# An antibody Fv against a Halorientalis flagella cluster protein

The surface covered by this antibody had two parts: the target's N-terminus with its short helix, and a loop that runs from small and hydrophobic residues, through a pair of cysteines, to two glutamates. The target was a flagella cluster protein from Halorientalis, and the sequence used may be just one domain of it.

Target sequence: MEGYDELVSSLTPRQESDSVTIHQNTVGLACPACEEPFDNLIVCKDEYNSLELDFAMDLCTATHDGNPLLFTHKH

Starting Fv: VH: QVQLVQSGAEVKKPGSSVKVSCKASGGTFLFYYRSWVRQAPGQGLEWMGGILPYRGTTNYAQKFQGRVTITADESTSTAYMELSSLRSEDTAVYYCARVAMPGRYMRSLDVWGQGTMVTVSS VL: QSVLTQPPSVSGAPGQRVTISCTGGNSNIGAGNYVHWYQQLPGAAPKLLIYGNSNRASGVPDRFSGSQSGTSASLAITGLQADDEADYYCQSYDSSTRRLFFGGGTQLTVL

Every structure and outcome here reflects what a computational model made of the interface, and none comes from an experiment. Residues are numbered sequentially along each chain, without an antibody numbering scheme. Antibody residues are marked heavy or light, and all others belong to the target.

At the start, heavy CDR-H1 lay between Glu6 of the helix and the loop segment from Val27 to Pro32. Heavy CDR-H2 reached Glu2, Pro32 and Glu35, while heavy CDR-H3 met Gly28, Ala30, Glu36 and Pro37. Each design was made from, and compared with, the best one so far, called the incumbent.

## The loop from Val27 to Pro37

Heavy Y33M was predicted to leave the stability of the complex about where it was. Heavy Tyr33 had rested on Ala30 and hydrogen bonded to Glu35, whereas the methionine found no steady contact. Heavy Arg104 also lost its hydrogen bond to the backbone of His75. These interactions appeared dispensable, and the starting design remained the incumbent.

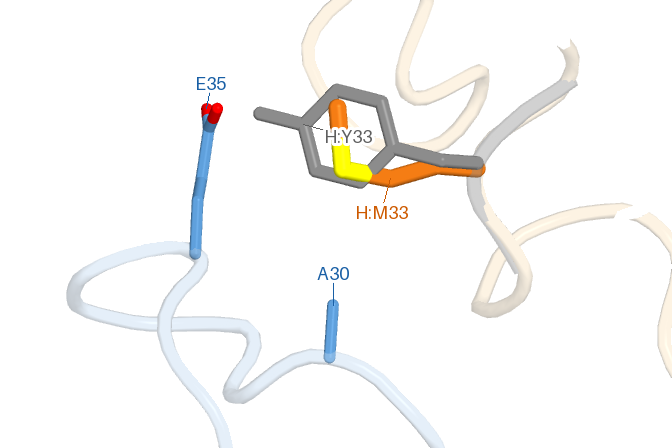
Heavy Y33M near Ala30 and Glu35, with the old side chain in gray, the new one in orange and target residues in blue. In every panel, a dashed line is a polar contact in that particular model; the text counts only contacts that most of the models share.

Heavy G103W together with heavy R104S was predicted to destabilize the complex severely. Heavy Gly103 had only grazed Pro37, and heavy Arg104 had hydrogen bonded to the backbone of Lys74 and His75. The variant could not be placed on the target with confidence, so its contacts offered no explanation. Tryptophan may have been too bulky or the arginine may have been missed, but the pair could not be separated, and both were dropped.

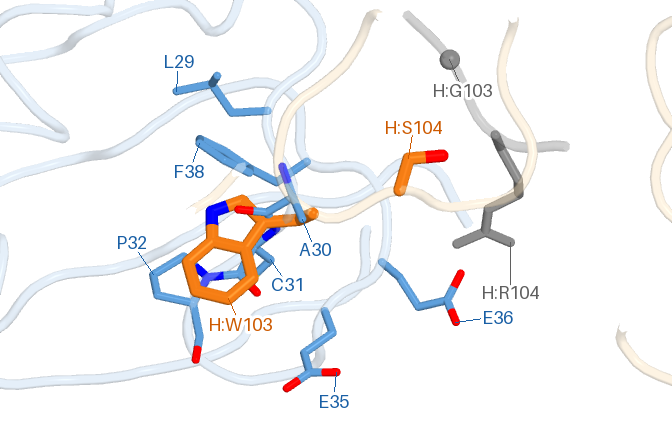
Heavy G103W and R104S laid onto the earlier design's pose, with the target loop around Ala30, Pro32, Glu35 and Glu36.

With heavy Y32F, predicted stability was essentially unchanged. Removing the hydroxyl removed a hydrogen bond to the Val27 backbone, but the ring stayed against Val27 and Leu29 and added Gly28. Heavy Thr28 picked up Ser10, and heavy Arg104 again let go of His75. The ring probably mattered more than its hydroxyl. The incumbent kept its tyrosine.

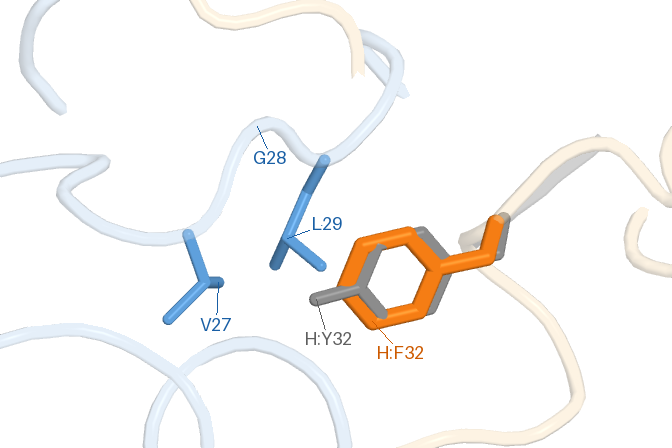
Heavy Y32F beside Val27, Gly28 and Leu29.

The next design combined heavy R34Y and heavy M101V, and was predicted to destabilize the complex. Heavy Val101 preserved the backbone hydrogen bond with Gly28 and the packing on Pro37, but no longer reached Ala30 as methionine had. Heavy Thr28 also slipped off Leu29. Neither residue at heavy position 34 touched the target steadily, so any effect there was presumably indirect, through support of the antibody's loops. Neither mutation was kept.

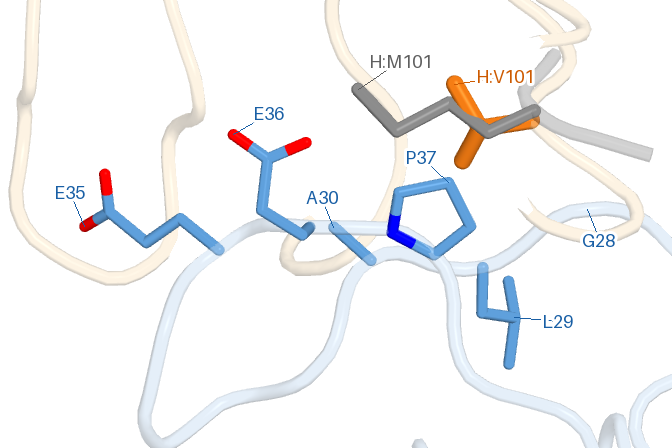
Heavy M101V among Gly28, Ala30 and Pro37.

## The N-terminus and helix

A large destabilization was predicted for heavy T28V with heavy Y54R. Heavy Thr28 had hydrogen bonded to Glu6 and packed against it and Leu29. Heavy Tyr54 had lain on Glu2 and Pro32, with a hydrogen bond to the Glu2 backbone. No reliable binding mode emerged for the variant. Valine lacks the hydroxyl that served Glu6, and arginine may be a poor cover for a proline, so either could have contributed. The design was discarded.

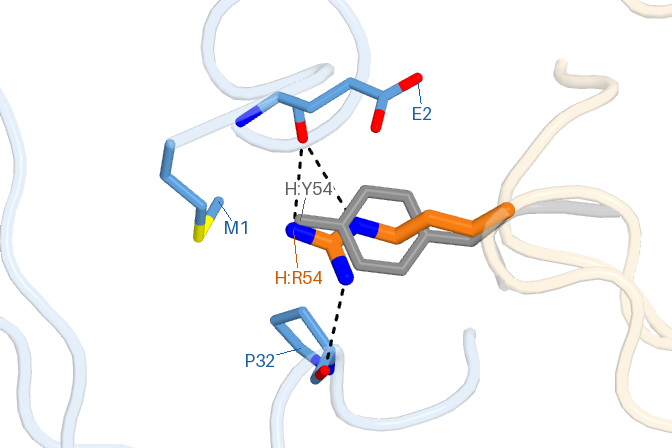
Heavy Y54R near Met1, Glu2 and Pro32.

At the same positions, heavy T28S with heavy Y54L made no appreciable difference to predicted stability. Serine retained the hydrogen bond to Glu6 while giving up Leu29. Leucine retained the packing on Glu2 and Pro32 without the tyrosine's hydrogen bond. Heavy Arg55 gained a salt bridge with Glu35 and a hydrogen bond to the Ala33 backbone, which may have offset these losses and that of the heavy Arg104 bond to His75. A hydroxyl at heavy 28 and a nonpolar surface at heavy 54 thus seemed sufficient, though the incumbent stood.

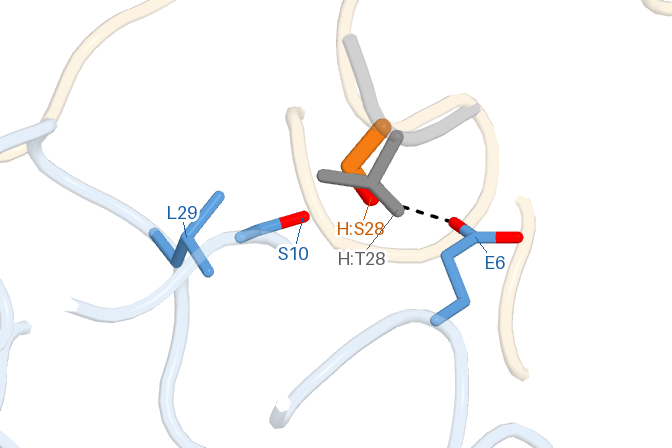
Heavy T28S with Glu6, Ser10 and Leu29.

## The edge at Thr26 and Gly28

Heavy P102Y was predicted to stabilize the complex. The proline had scarcely reached Gly28, whereas the tyrosine lay along Thr26, Val27 and Gly28 and hydrogen bonded to the Thr26 backbone. Heavy Tyr32 also settled against Gly28, while the heavy Arg104 bond to His75 disappeared. Glycine leaves the backbone exposed, and a flat ring is well suited to covering it, which may explain the gain. This design became the incumbent.

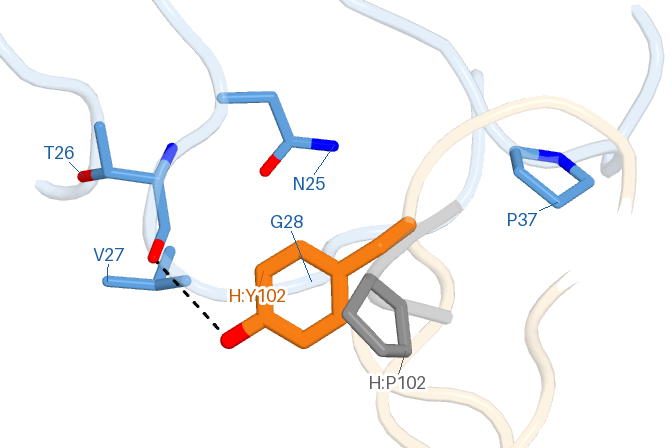
Heavy P102Y alongside Thr26, Val27 and Gly28.

## Glu6 and the area around Pro32

Heavy L30A neither stabilized nor destabilized the modelled complex to a clear degree. Leucine had packed against Glu6, alanine hardly touched it, and the backbone hydrogen bond from heavy Phe29 to Glu6 was lost. The leucine side chain seemed to contribute little, but alanine offered no advantage and was not adopted.

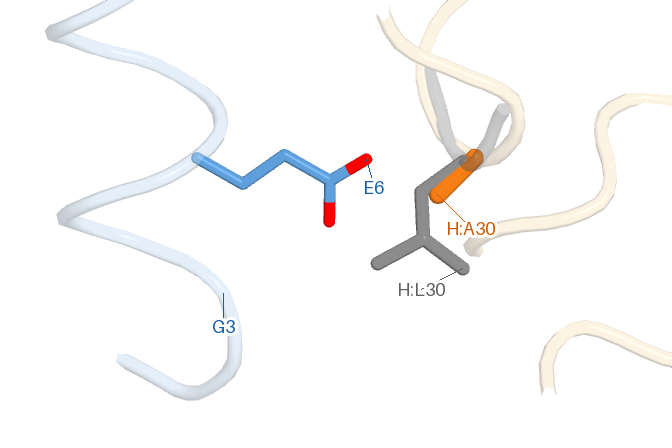
Heavy L30A next to Gly3 and Glu6.

For heavy L52F, the prediction was a more stable complex. Leucine had touched Ala30 and Glu35, and phenylalanine held both while extending over Cys31 and Pro32. Aromatic rings pack well against proline, and fuller coverage of this bend was the likely benefit. The gain came even though heavy Tyr102 lost its hydrogen bond to Thr26, suggesting that this bond was not essential. The new incumbent carried heavy Tyr102 and Phe52.

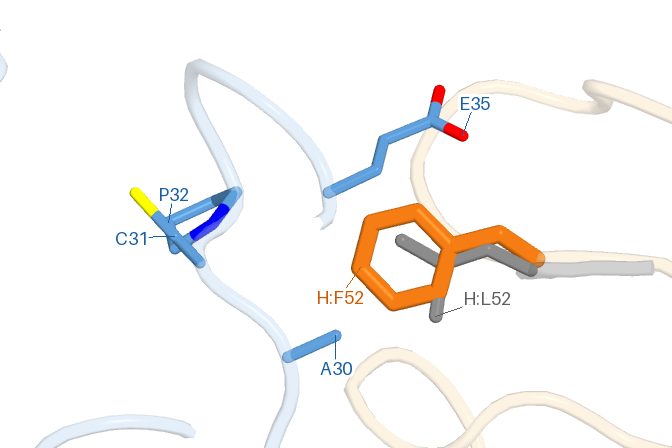
Heavy L52F with Ala30, Cys31, Pro32 and Glu35.

Pairing heavy F52M with heavy T57E was predicted to destabilize the complex sharply. Methionine fell back to Ala30 and Glu35, uncovering Cys31 and Pro32. Heavy Thr57 had hydrogen bonded to Glu35, and its replacement put a negative charge beside that glutamate. Further losses involved heavy Thr28 on Leu29, the heavy Leu30 backbone on Glu6 and heavy Arg55 on the Ala33 backbone. Reduced packing and charge repulsion were both plausible causes, in unknown proportion, and the pair was set aside.

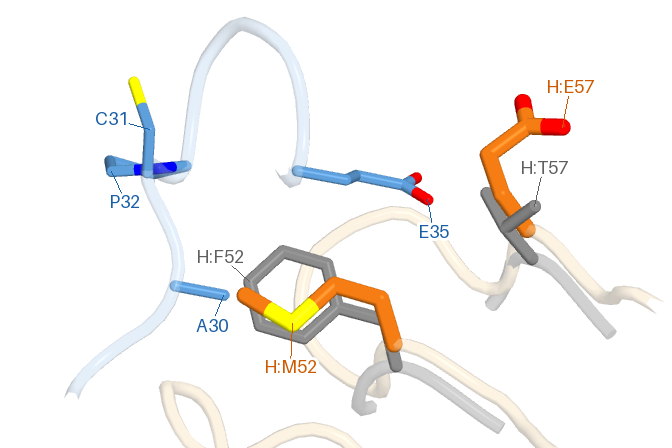
Heavy F52M and T57E facing Ala30, Cys31, Pro32 and Glu35.

Heavy F29Y with heavy Y54R also gave a large predicted destabilization. Heavy Phe29 had engaged Glu6 only through its backbone, and heavy Tyr54 had covered Pro32, but the variant yielded no trustworthy pose for comparison. Both designs containing heavy Arg54 had now behaved this way, which cast suspicion on it despite the acidic Glu2 nearby. It was never tested alone, however. The incumbent was unchanged.

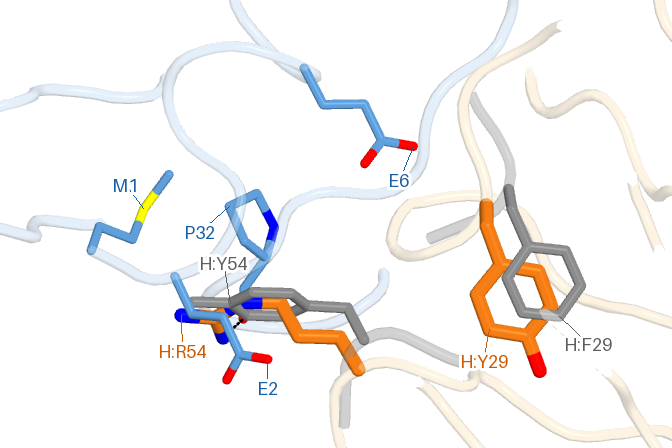
Heavy Y54R and F29Y near Met1, Glu2, Glu6 and Pro32.

## Ala30, Glu6 and Glu35

Predicted stability held steady with heavy M101I. Like valine before it, isoleucine kept the backbone bond with Gly28 and the contact with Pro37 but lost Ala30, and heavy Thr28 left Leu29. Since these losses were tolerated here, heavy R34Y may have been behind the earlier decline, although the side chain and background both differed. Methionine stayed.

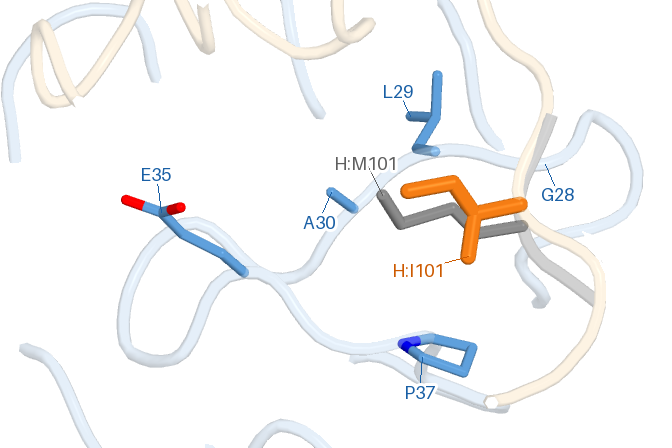
Heavy M101I near Gly28, Ala30 and Pro37.

Heavy L30I was likewise predicted to be about neutral. Isoleucine still packed on Glu6, but the backbone hydrogen bonds to it from heavy positions 29 and 30 were lost, while heavy Tyr102 gained packing on Thr26. Together with the alanine result, this suggested a permissive position. Leucine was retained.

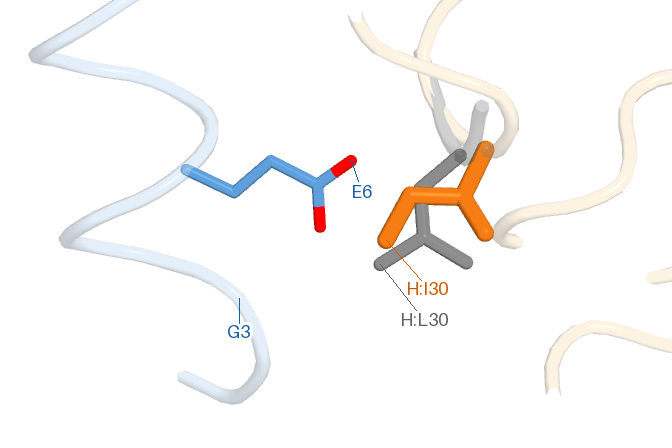
Heavy L30I beside Gly3 and Glu6.

No clear shift in predicted stability followed heavy Y33H. In this incumbent, heavy Tyr33 no longer had a steady target contact. Histidine made a hydrogen bond to the Glu35 backbone, but heavy Arg55 lost its bond to the Ala33 backbone. One polar contact seemed to have been traded for another, and the mutation was not carried forward.

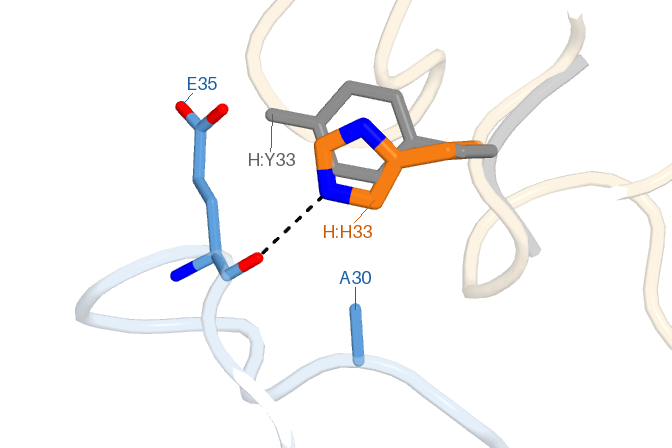
Heavy Y33H near Ala30 and Glu35.

Heavy Y33M combined with heavy G103K was predicted to stabilize the complex. This time the methionine packed on Ala30 and Glu35, where the incumbent's tyrosine had no steady hold. Heavy Met101 gained Glu36, and heavy Tyr32 lost Gly28. The lysine only brushed Pro37, as glycine had, though its charge may have suited the acidic surroundings. Heavy Y33M alone had been neutral in the starting design, so the gain could reflect the lysine, the altered background or the combination. Both mutations entered the incumbent.

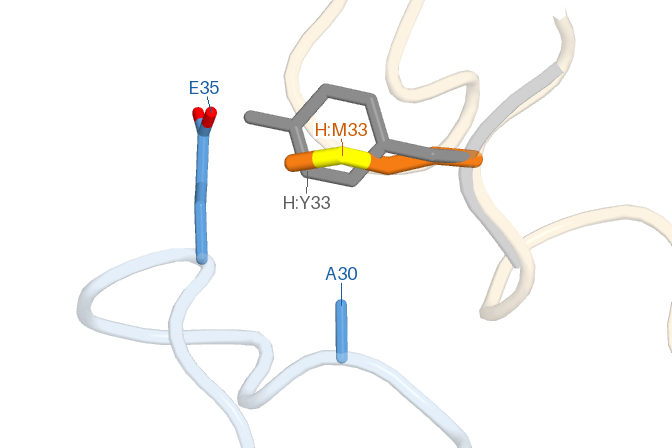
Heavy Y33M with Ala30 and Glu35.

## The resulting complex

The best design overall carried heavy Y33M, L52F, P102Y and G103K. It was predicted to form a far more stable complex than the starting Fv, with a confidently modelled interface.

Final Fv: VH: QVQLVQSGAEVKKPGSSVKVSCKASGGTFLFYMRSWVRQAPGQGLEWMGGIFPYRGTTNYAQKFQGRVTITADESTSTAYMELSSLRSEDTAVYYCARVAMYKRYMRSLDVWGQGTMVTVSS VL: QSVLTQPPSVSGAPGQRVTISCTGGNSNIGAGNYVHWYQQLPGAAPKLLIYGNSNRASGVPDRFSGSQSGTSASLAITGLQADDEADYYCQSYDSSTRRLFFGGGTQLTVL

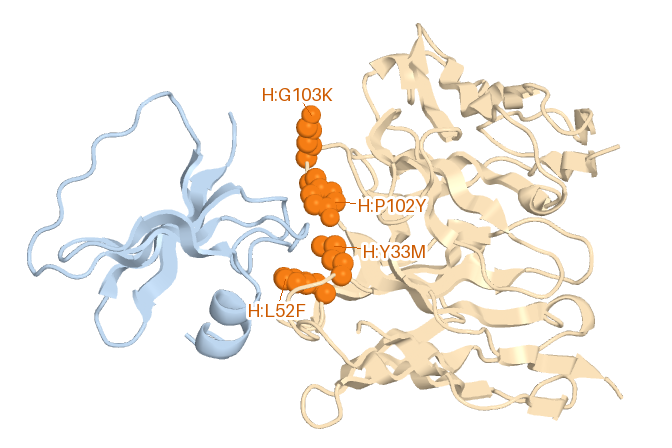
The whole final complex, with the target in pale blue, the binder in pale orange and side chains that differ from the start as orange spheres.

## What this target wants

The predictions favored broad aromatic coverage of the target loop. The clearest gains came from heavy Tyr102 over Val27 and Gly28, and heavy Phe52 across Ala30, Cys31, Pro32 and Glu35. Heavy position 32 accepted either tyrosine or phenylalanine against Val27 and Leu29. Heavy Phe31, never varied, bridged helix and loop and made a backbone hydrogen bond with Ala30. Heavy 101 bonded to Gly28 through its backbone and accepted methionine or isoleucine.

Around this core, the models favored a small hydroxyl side chain at heavy 28 for Glu6, and tyrosine or leucine at heavy 54 on Pro32. Glu35 was met by heavy Thr57 and Arg55, and Glu36 by heavy Arg107 and light Arg98. Heavy 30 and 33 were tolerant, with methionine at 33 favored when accompanied by lysine at 103.

The predictions argued against an acid at heavy 57, arginine at heavy 54 and giving up the ring at heavy 52. They also called for caution with heavy T28V, F29Y, R34Y, M101V, G103W and R104S. Each of these warnings came from paired mutations, so none was established for a single residue.